Client: A tryptophan on one strand of my target sits at the heart of the binding site. The target is rubredoxin from Pseudomonadota, and the design is a 94-residue minibinder.

Target sequence: MAGADLSNGFEGFEGSYLGNRDVLRPGSRLECKICWWVYDPALGDPQWQIAPGTPFADLPAHWRCPNCDCESDQFLLLPAEES

Starting binder: NLFGMLARKVARELRDMKRDALELVPRLRRELKRQGYSSKYILDVITAIMGPKKERVMRMIERARTPRDLRAVVREIRRARRNMEREVDAVLAQ

A model of the two together, with the target as the first chain:
């Protein structure tokens, strides 16, 4: 009987990206696991001249977190926002 | 209900903790860069300040089952926020 499993009751904590492009969608938001900076495709990344509408998977291979300078493999997939 | 109210409180505290980090990290990075430290060293410092605190908070959230558990999470988030600020300030004061 699995009725008591309440282990993940909070939004905003989700699995990992770990370079697996198959779990990414064009609108996926990802969060830096070091500093919590969020890449949101709707906003792009002006510091890196990444236009709004750019999926995370399309970022340049050498792109780094604009906030802490970590590599892109340090990002975790955020759950889809839904009301 | 009490559990739901506390869960929303945890969410607010976590959001505030994330906001603190987003404000503190650029200050730390900017100042250490001005002092001539390498990007690698700076990232190591950020990771050392942030990593253990984030891990503990998220683990406690994952394990929380009761209102008492949620109250403990709130207290730990508040402690982590104070320690993040204190540790950043300490680095910047050197």
């Amino acid at each position: 009987m699995a009725g008591a499993d309440l282990s993940n009751g909070f939004e905003g904590f989700e699995g990992s990206y770990l370079g697996n492009r198959d779990v990414l969608r064009p609108g996926s938001r990802l969060e830096c696991k070091i500093c919590w900076w969020v890449y949101d495709p709707a906003l792009g990344d002006p510091q890196w001249q990444i236009a709004p509408g750019t999926p995370f998977a399309d970022l340049p291979a050498h792109w780094r977190c604009p906030n802490c300078d970590c590599e892109s493999d340090q990002f975790l997939l955020l759950p889809a926002e839904e009301s | 209900n009490l559990f739901g109210m506390l869960a929303r409180k945890v969410a607010r505290e976590l959001r505030d903790m994330k906001r603190d980090a987003l404000e503190l990290v650029p200050r730390l990075r900017r100042e250490l860069k001005r002092q001539g430290y390498s990007s690698k060293y700076i990232l190591d410092v950020i990771t050392a300040i942030m990593g253990p605190k984030k891990e503990r908070v998220m683990r406690m959230i994952e394990r929380a089952r009761t209102p008492r558990d949620l109250r403990a999470v709130v207290r730990e988030i508040r402690r982590a926020r104070r320690n993040m600020e204190r540790e950043v300030d300490a680095v910047l004061a050197q």

How do they meet?

Consultant: That tryptophan is the target's W36. The binder surrounds it with L14, M17, K18 and A21 from helix 1, and M50 and K54 from helix 2. On one side, the helices cover the target's F10 and F13; on the other, they meet its loop carrying N67, C68 and C70. All structures and binding effects here are computed, and only experiments could confirm them.

Client: What does R to I at position 29 do? This helix 1 arginine rests against the target's C68.

Consultant: Predicted binding is weaker, so the start remains the baseline, the design to beat. I29 only grazes the target's N67 and C68, and the binder shifts, losing some packing on W36 and C68. A shorter, branched side chain probably reaches this loop poorly.

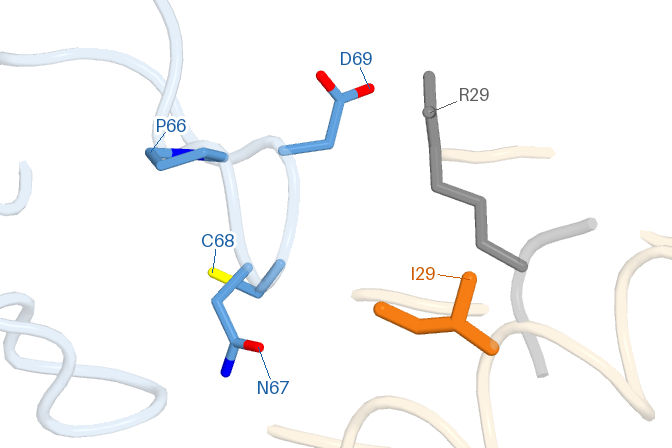
R to I at position 29 near target P66, N67, C68 and D69, with the old side chain gray, the new one orange and target residues blue. Only one of the repeated predictions is pictured each time, with dashes for its possible hydrogen bonds; the text counts only contacts that most of the models share.

Client: And L to R at position 22 with K to R at position 54? L22 touches the target's W37, while K54 lies against K33 and W36 and hydrogen-bonds to the K33 backbone.

Consultant: The pair is predicted to be neutral and is not kept. In a shifted pose, R22 hydrogen-bonds to the target's W36 backbone and R54 forms a salt bridge with its E31, but binder L14 and M50 leave W36. Gains and losses may cancel.

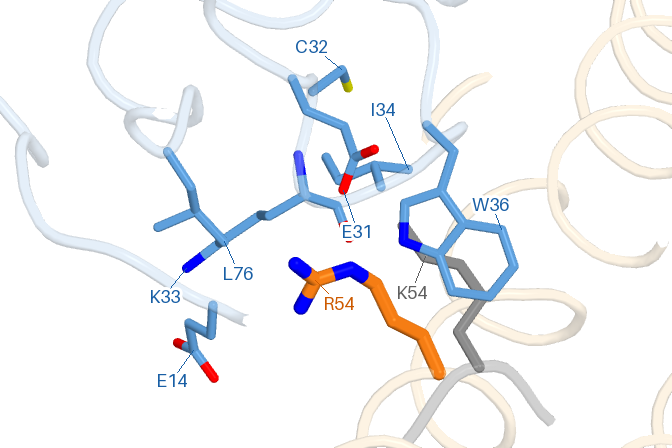
K to R at position 54, with target E31, K33 and W36.

Client: What about V to Y at position 25, where helix 1 meets the target's C35 and N67?

Consultant: Predicted affinity decreases sharply, and no reliable bound arrangement emerges. There are no new contacts to interpret, but the tyrosine ring may be too large for the space valine fills.

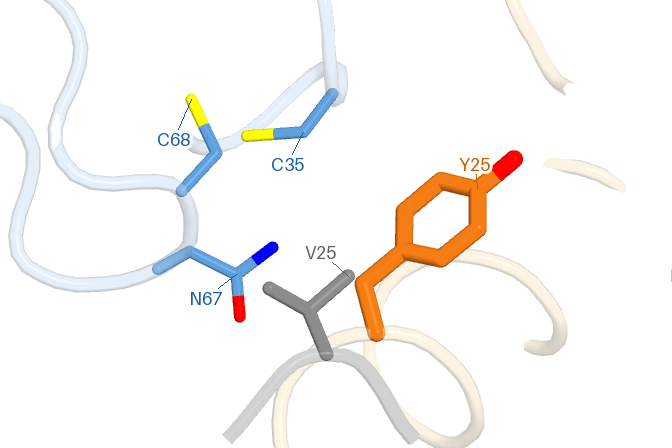
V to Y at position 25, beside target C35, N67 and C68.

Client: Suppose we combine V to N at position 25 with K to E at position 54, changing that same valine and the lysine on the target's K33 and W36.

Consultant: This variant is predicted to be severely damaging, again without a dependable pose. Asparagine may be too polar for the valine's place, and glutamate could repel the target's E31, but their effects cannot be separated.

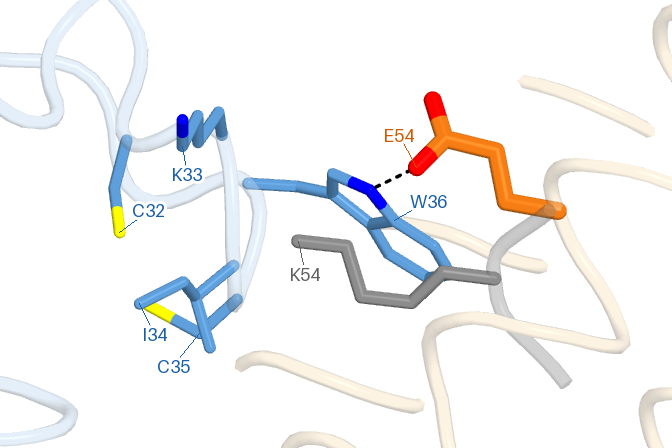
K to E at position 54, near target K33 and W36.

Client: How does K to L at position 54 fare alone, given the lysine's hydrogen bond to the target's K33 backbone?

Consultant: Predicted binding is about the same, and the baseline stays. L54 keeps the target's W36 but releases K33, while binder R29 picks up target D69. The lysine's hydrogen bond therefore seems dispensable.

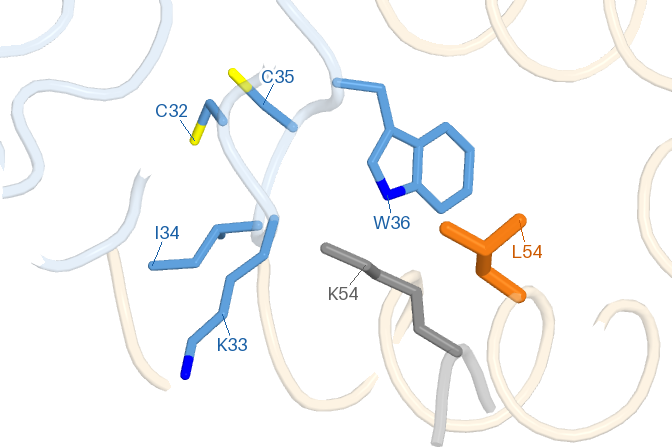
K to L at position 54, with target residues C32 through W36.

Client: Further along helix 2, I61 touches the target's F10. What follows from I to L at position 61?

Consultant: The substitution is predicted to be tolerated, without a gain to carry forward. Leucine meets the same ring, which suggests that either hydrophobic shape serves.

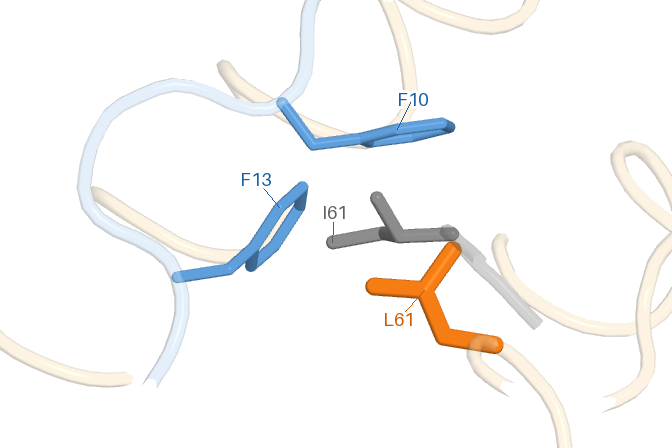
I to L at position 61, beside target F10 and F13.

Client: Take N to S at position 1 with K to R at position 54. The terminal N1 has no lasting target contact, and K54 still sits on the target's K33 and W36.

Consultant: Predicted affinity increases, making this the baseline. S1 also lacks a steady contact. R54 stays against K33 and W36 and adds a salt bridge to the target's E31, although binder L14 and M50 lose W36. Arginine's longer reach is a plausible explanation, but neither substitution appears alone, and the earlier pair containing R54 is neutral.

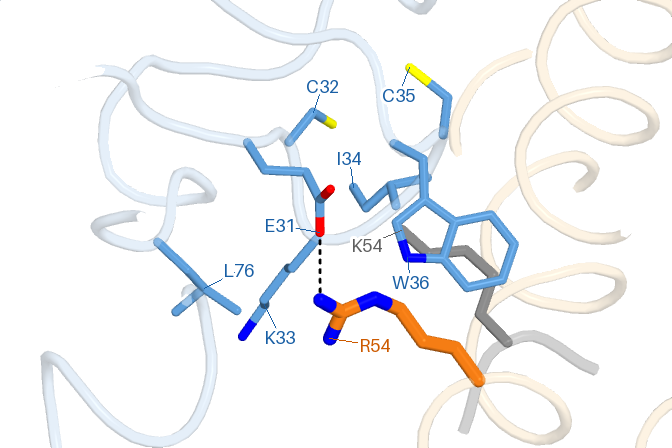
K to R at position 54, among target E31, K33, W36 and L76.

Client: On that baseline, what about F to W at position 3 and A to K at position 21? Both are in helix 1, where F3 has no steady partner and A21 touches the target's W36.

Consultant: Predicted binding is much weaker, so both are dropped. The binder cannot be placed with confidence. A long, charged lysine may not fit where alanine approaches W36, though the new tryptophan could also contribute.

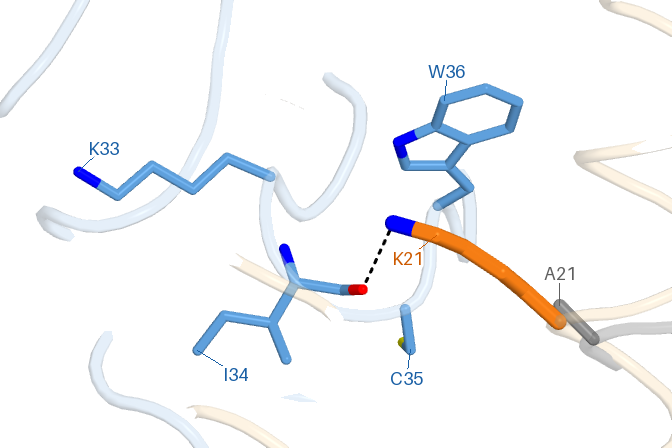
A to K at position 21, near target I34, C35 and W36.

Client: Consider K to N at position 18 with I to M at position 61. K18 forms a salt bridge with the target's E31 and leans on W36; I61 now just brushes its L6.

Consultant: Together they are predicted to be strongly deleterious. N18 scarcely reaches E31 or W36, and the pose moves. M61 settles on the target's F10 and packing appears elsewhere, apparently without compensating. The missing salt bridge is a likely cause, though the pairing leaves that open.

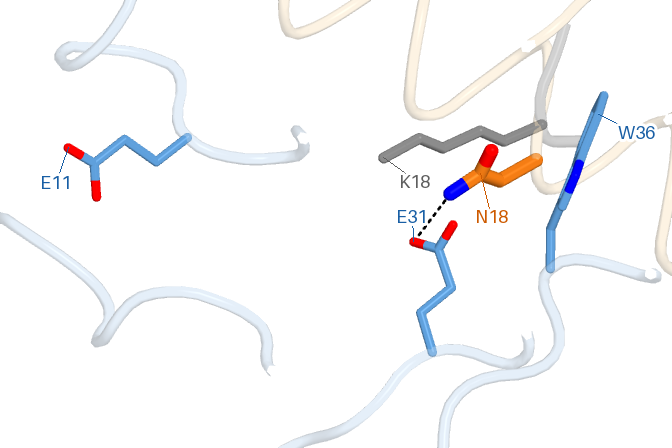
K to N at position 18, with target E11, E31 and W36.

Client: What happens with G to L at position 51 and E to M at position 62? Neither helix 2 residue makes a consistent target contact.

Consultant: Predicted binding is stronger, and both join the baseline. L51 lies against the target's K33, while M62 skims its G3. Leucine can cover the hydrocarbon part of a lysine and favors a helix more than glycine does. Either effect might help, but the credit belongs to the pair.

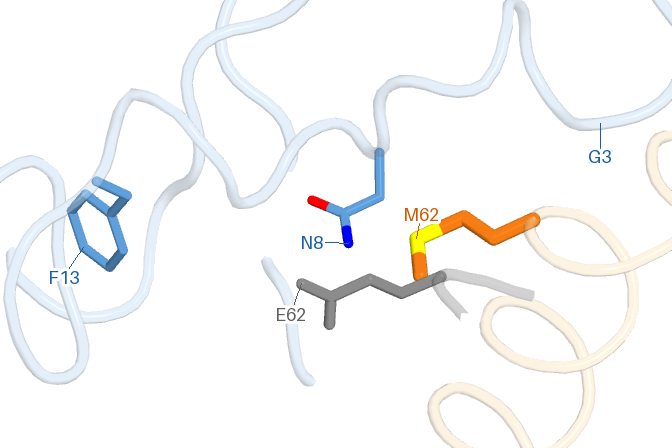
E to M at position 62, near target G3, N8 and F13.

Client: And P to H at position 26 with L to T at position 43? P26, in helix 1, contacts the target's N67, and L43, in helix 2, covers its C68 and C70.

Consultant: That variant is far inferior by the computed score. H26 hardly meets N67, and T43 trades the leucine's packing for a hydrogen bond to the C68 backbone. The polar bond seems a poor replacement for close nonpolar cover of this loop, though either substitution could dominate.

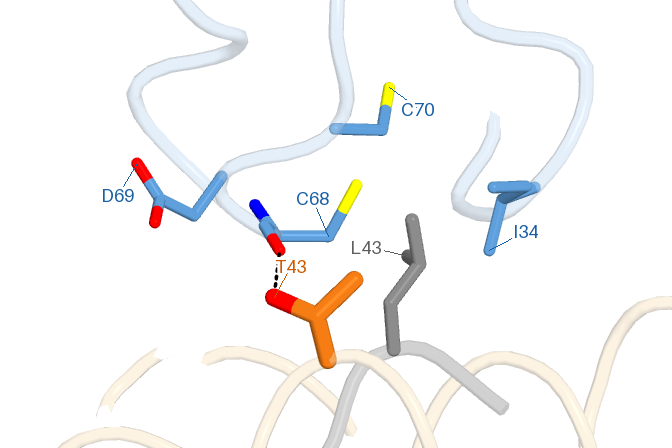
L to T at position 43, beside target I34, C68, D69 and C70.

Client: How about K to W at position 18, replacing the lysine that pairs with the target's E31 and touches W36?

Consultant: Predicted affinity decreases, so K18 stays. W18 touches both residues and hydrogen-bonds to E31, but cannot supply a salt bridge. Farther away, binder V25 loses the target's N67 and C68, and R29 loses a salt bridge that the baseline makes with D69. As with the asparagine variant, this suggests that positive charge matters here.

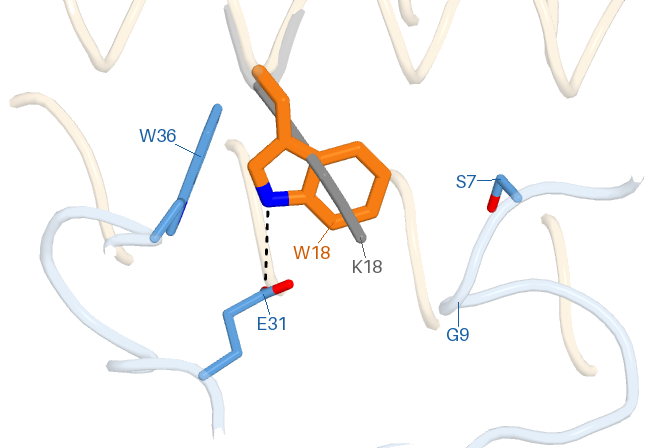
K to W at position 18 near target E31 and W36, with the old binder laid onto the new pose.

Client: What does I to L at position 61 do in this baseline, where I61 only grazes the target's G3 and A4?

Consultant: It is predicted to be neutral and is not adopted. L61 engages the target's L6 and F10, but other contacts lapse, including the bridge from binder R29 to target D69, perhaps offsetting the gain.

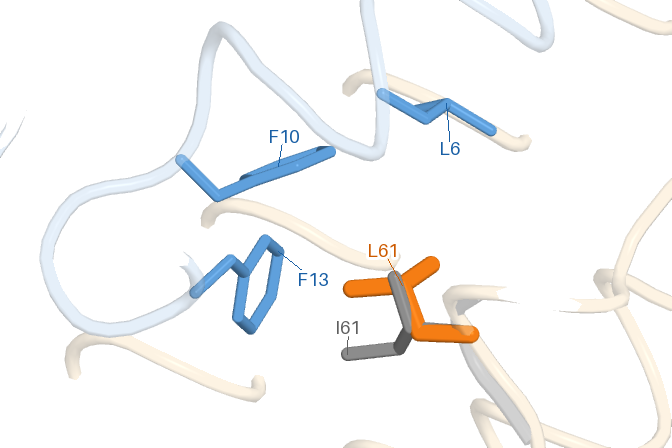
I to L at position 61 near target L6, F10 and F13, with the old binder overlaid on the new pose.

Client: What of M to F at position 50 with R to Y at position 54? M50 lightly touches the target's I34; R54 bridges to its E31 and contacts F10, K33 and W36.

Consultant: The combination is predicted to be damaging, leaving the baseline as it is. Both new rings meet W36 in an altered pose, and Y54 hydrogen-bonds to E31. Losing the salt bridge and K33 contact may outweigh the aromatic packing. Still, leucine is tolerated in place of K54 earlier, so charge may not be the whole explanation, and F50 may share responsibility.

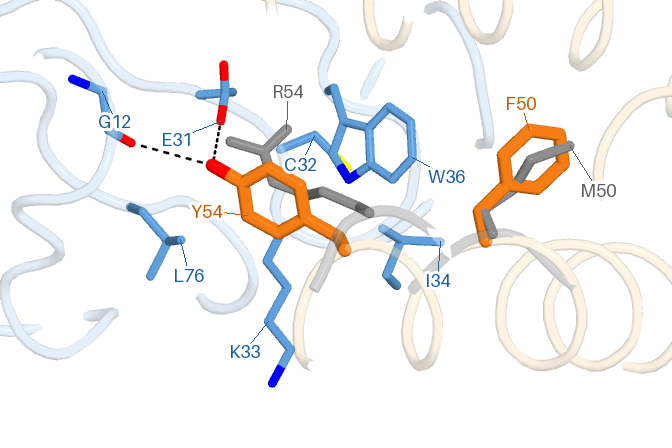
R to Y at position 54 and M to F at position 50, with target E31, K33, I34 and W36.

Client: And A to T at position 7 with I to V at position 61? In this baseline A7, in helix 1, has no stable contact, and I61 brushes the target's G3 and A4.

Consultant: Predicted affinity is essentially unchanged, and neither is retained. Both new residues touch the target's L6, and binder M58 gains its F13. The contacts do not explain why this brings no benefit.

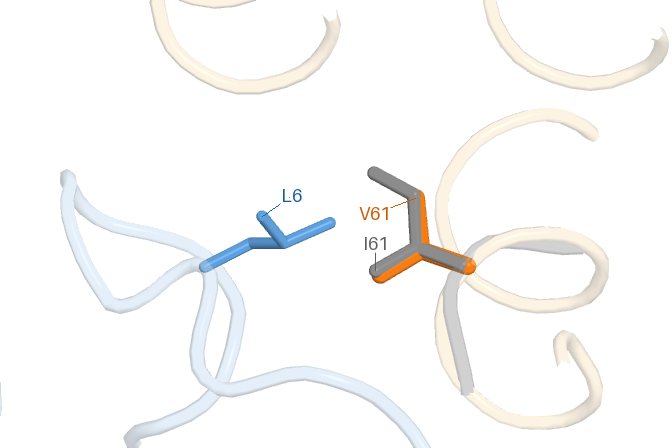
I to V at position 61 beside target L6, with the old binder superimposed on the new pose.

Client: What about A to T at position 21, the alanine against the target's W36?

Consultant: This substitution is predicted to be beneficial and enters the baseline. T21 contacts the target's C35 as well as W36. Binder L14 and M58 move onto W36, while M17 leaves it and some contacts with the target's C68 and F10 lapse. Threonine probably fills a small space that might not admit lysine.

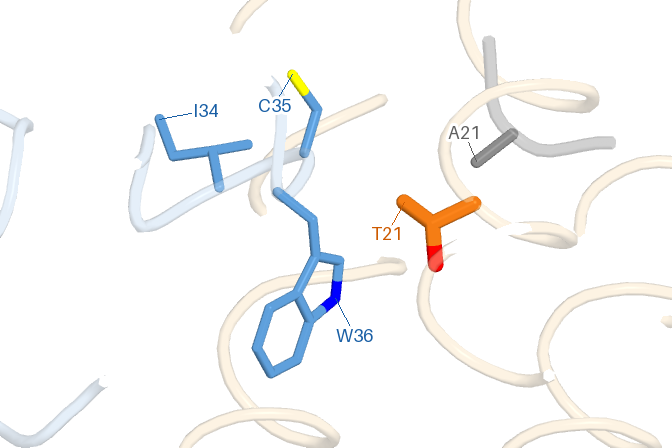
A to T at position 21, with target I34, C35 and W36.

Client: Which design is best overall?

Consultant: That variant, whose predicted binding is much stronger than the start's and whose modelled interface is confident. It carries N to S at position 1, A to T at position 21, G to L at position 51, K to R at position 54 and E to M at position 62.

Final binder: SLFGMLARKVARELRDMKRDTLELVPRLRRELKRQGYSSKYILDVITAIMLPKRERVMRMIMRARTPRDLRAVVREIRRARRNMEREVDAVLAQ

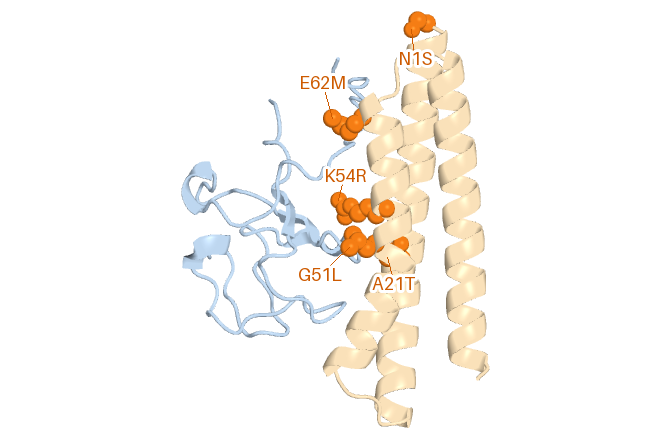
The whole final complex, with the target pale blue, the binder pale orange and side chains that differ from the start as orange spheres.

Client: So what does this target want from a binder?

Consultant: The predictions favor close packing around the target's W36, supplied by binder L14, T21 and M58, with K18 and R54 both flanking the ring and pairing with target E31. Position 21 suits a small side chain, threonine more than alanine. Leucines at 22 and 51 cover the target's W37 and K33.

At the target's loop from P66 to C70, they favor compact V25 and P26, hydrophobic L43, and a long R29 that reaches the P66 backbone and D69. Position 61, near target F10, accepts isoleucine or leucine, and apparently valine.

They argue against bulk at 25, a short branched residue at 29 and removing the charge at 18. With less certainty, because the evidence comes from pairs, they also disfavor lysine at 21, polar replacements at 25, 26 and 43, an acid at 54, and aromatic rings at 50 and 54 together.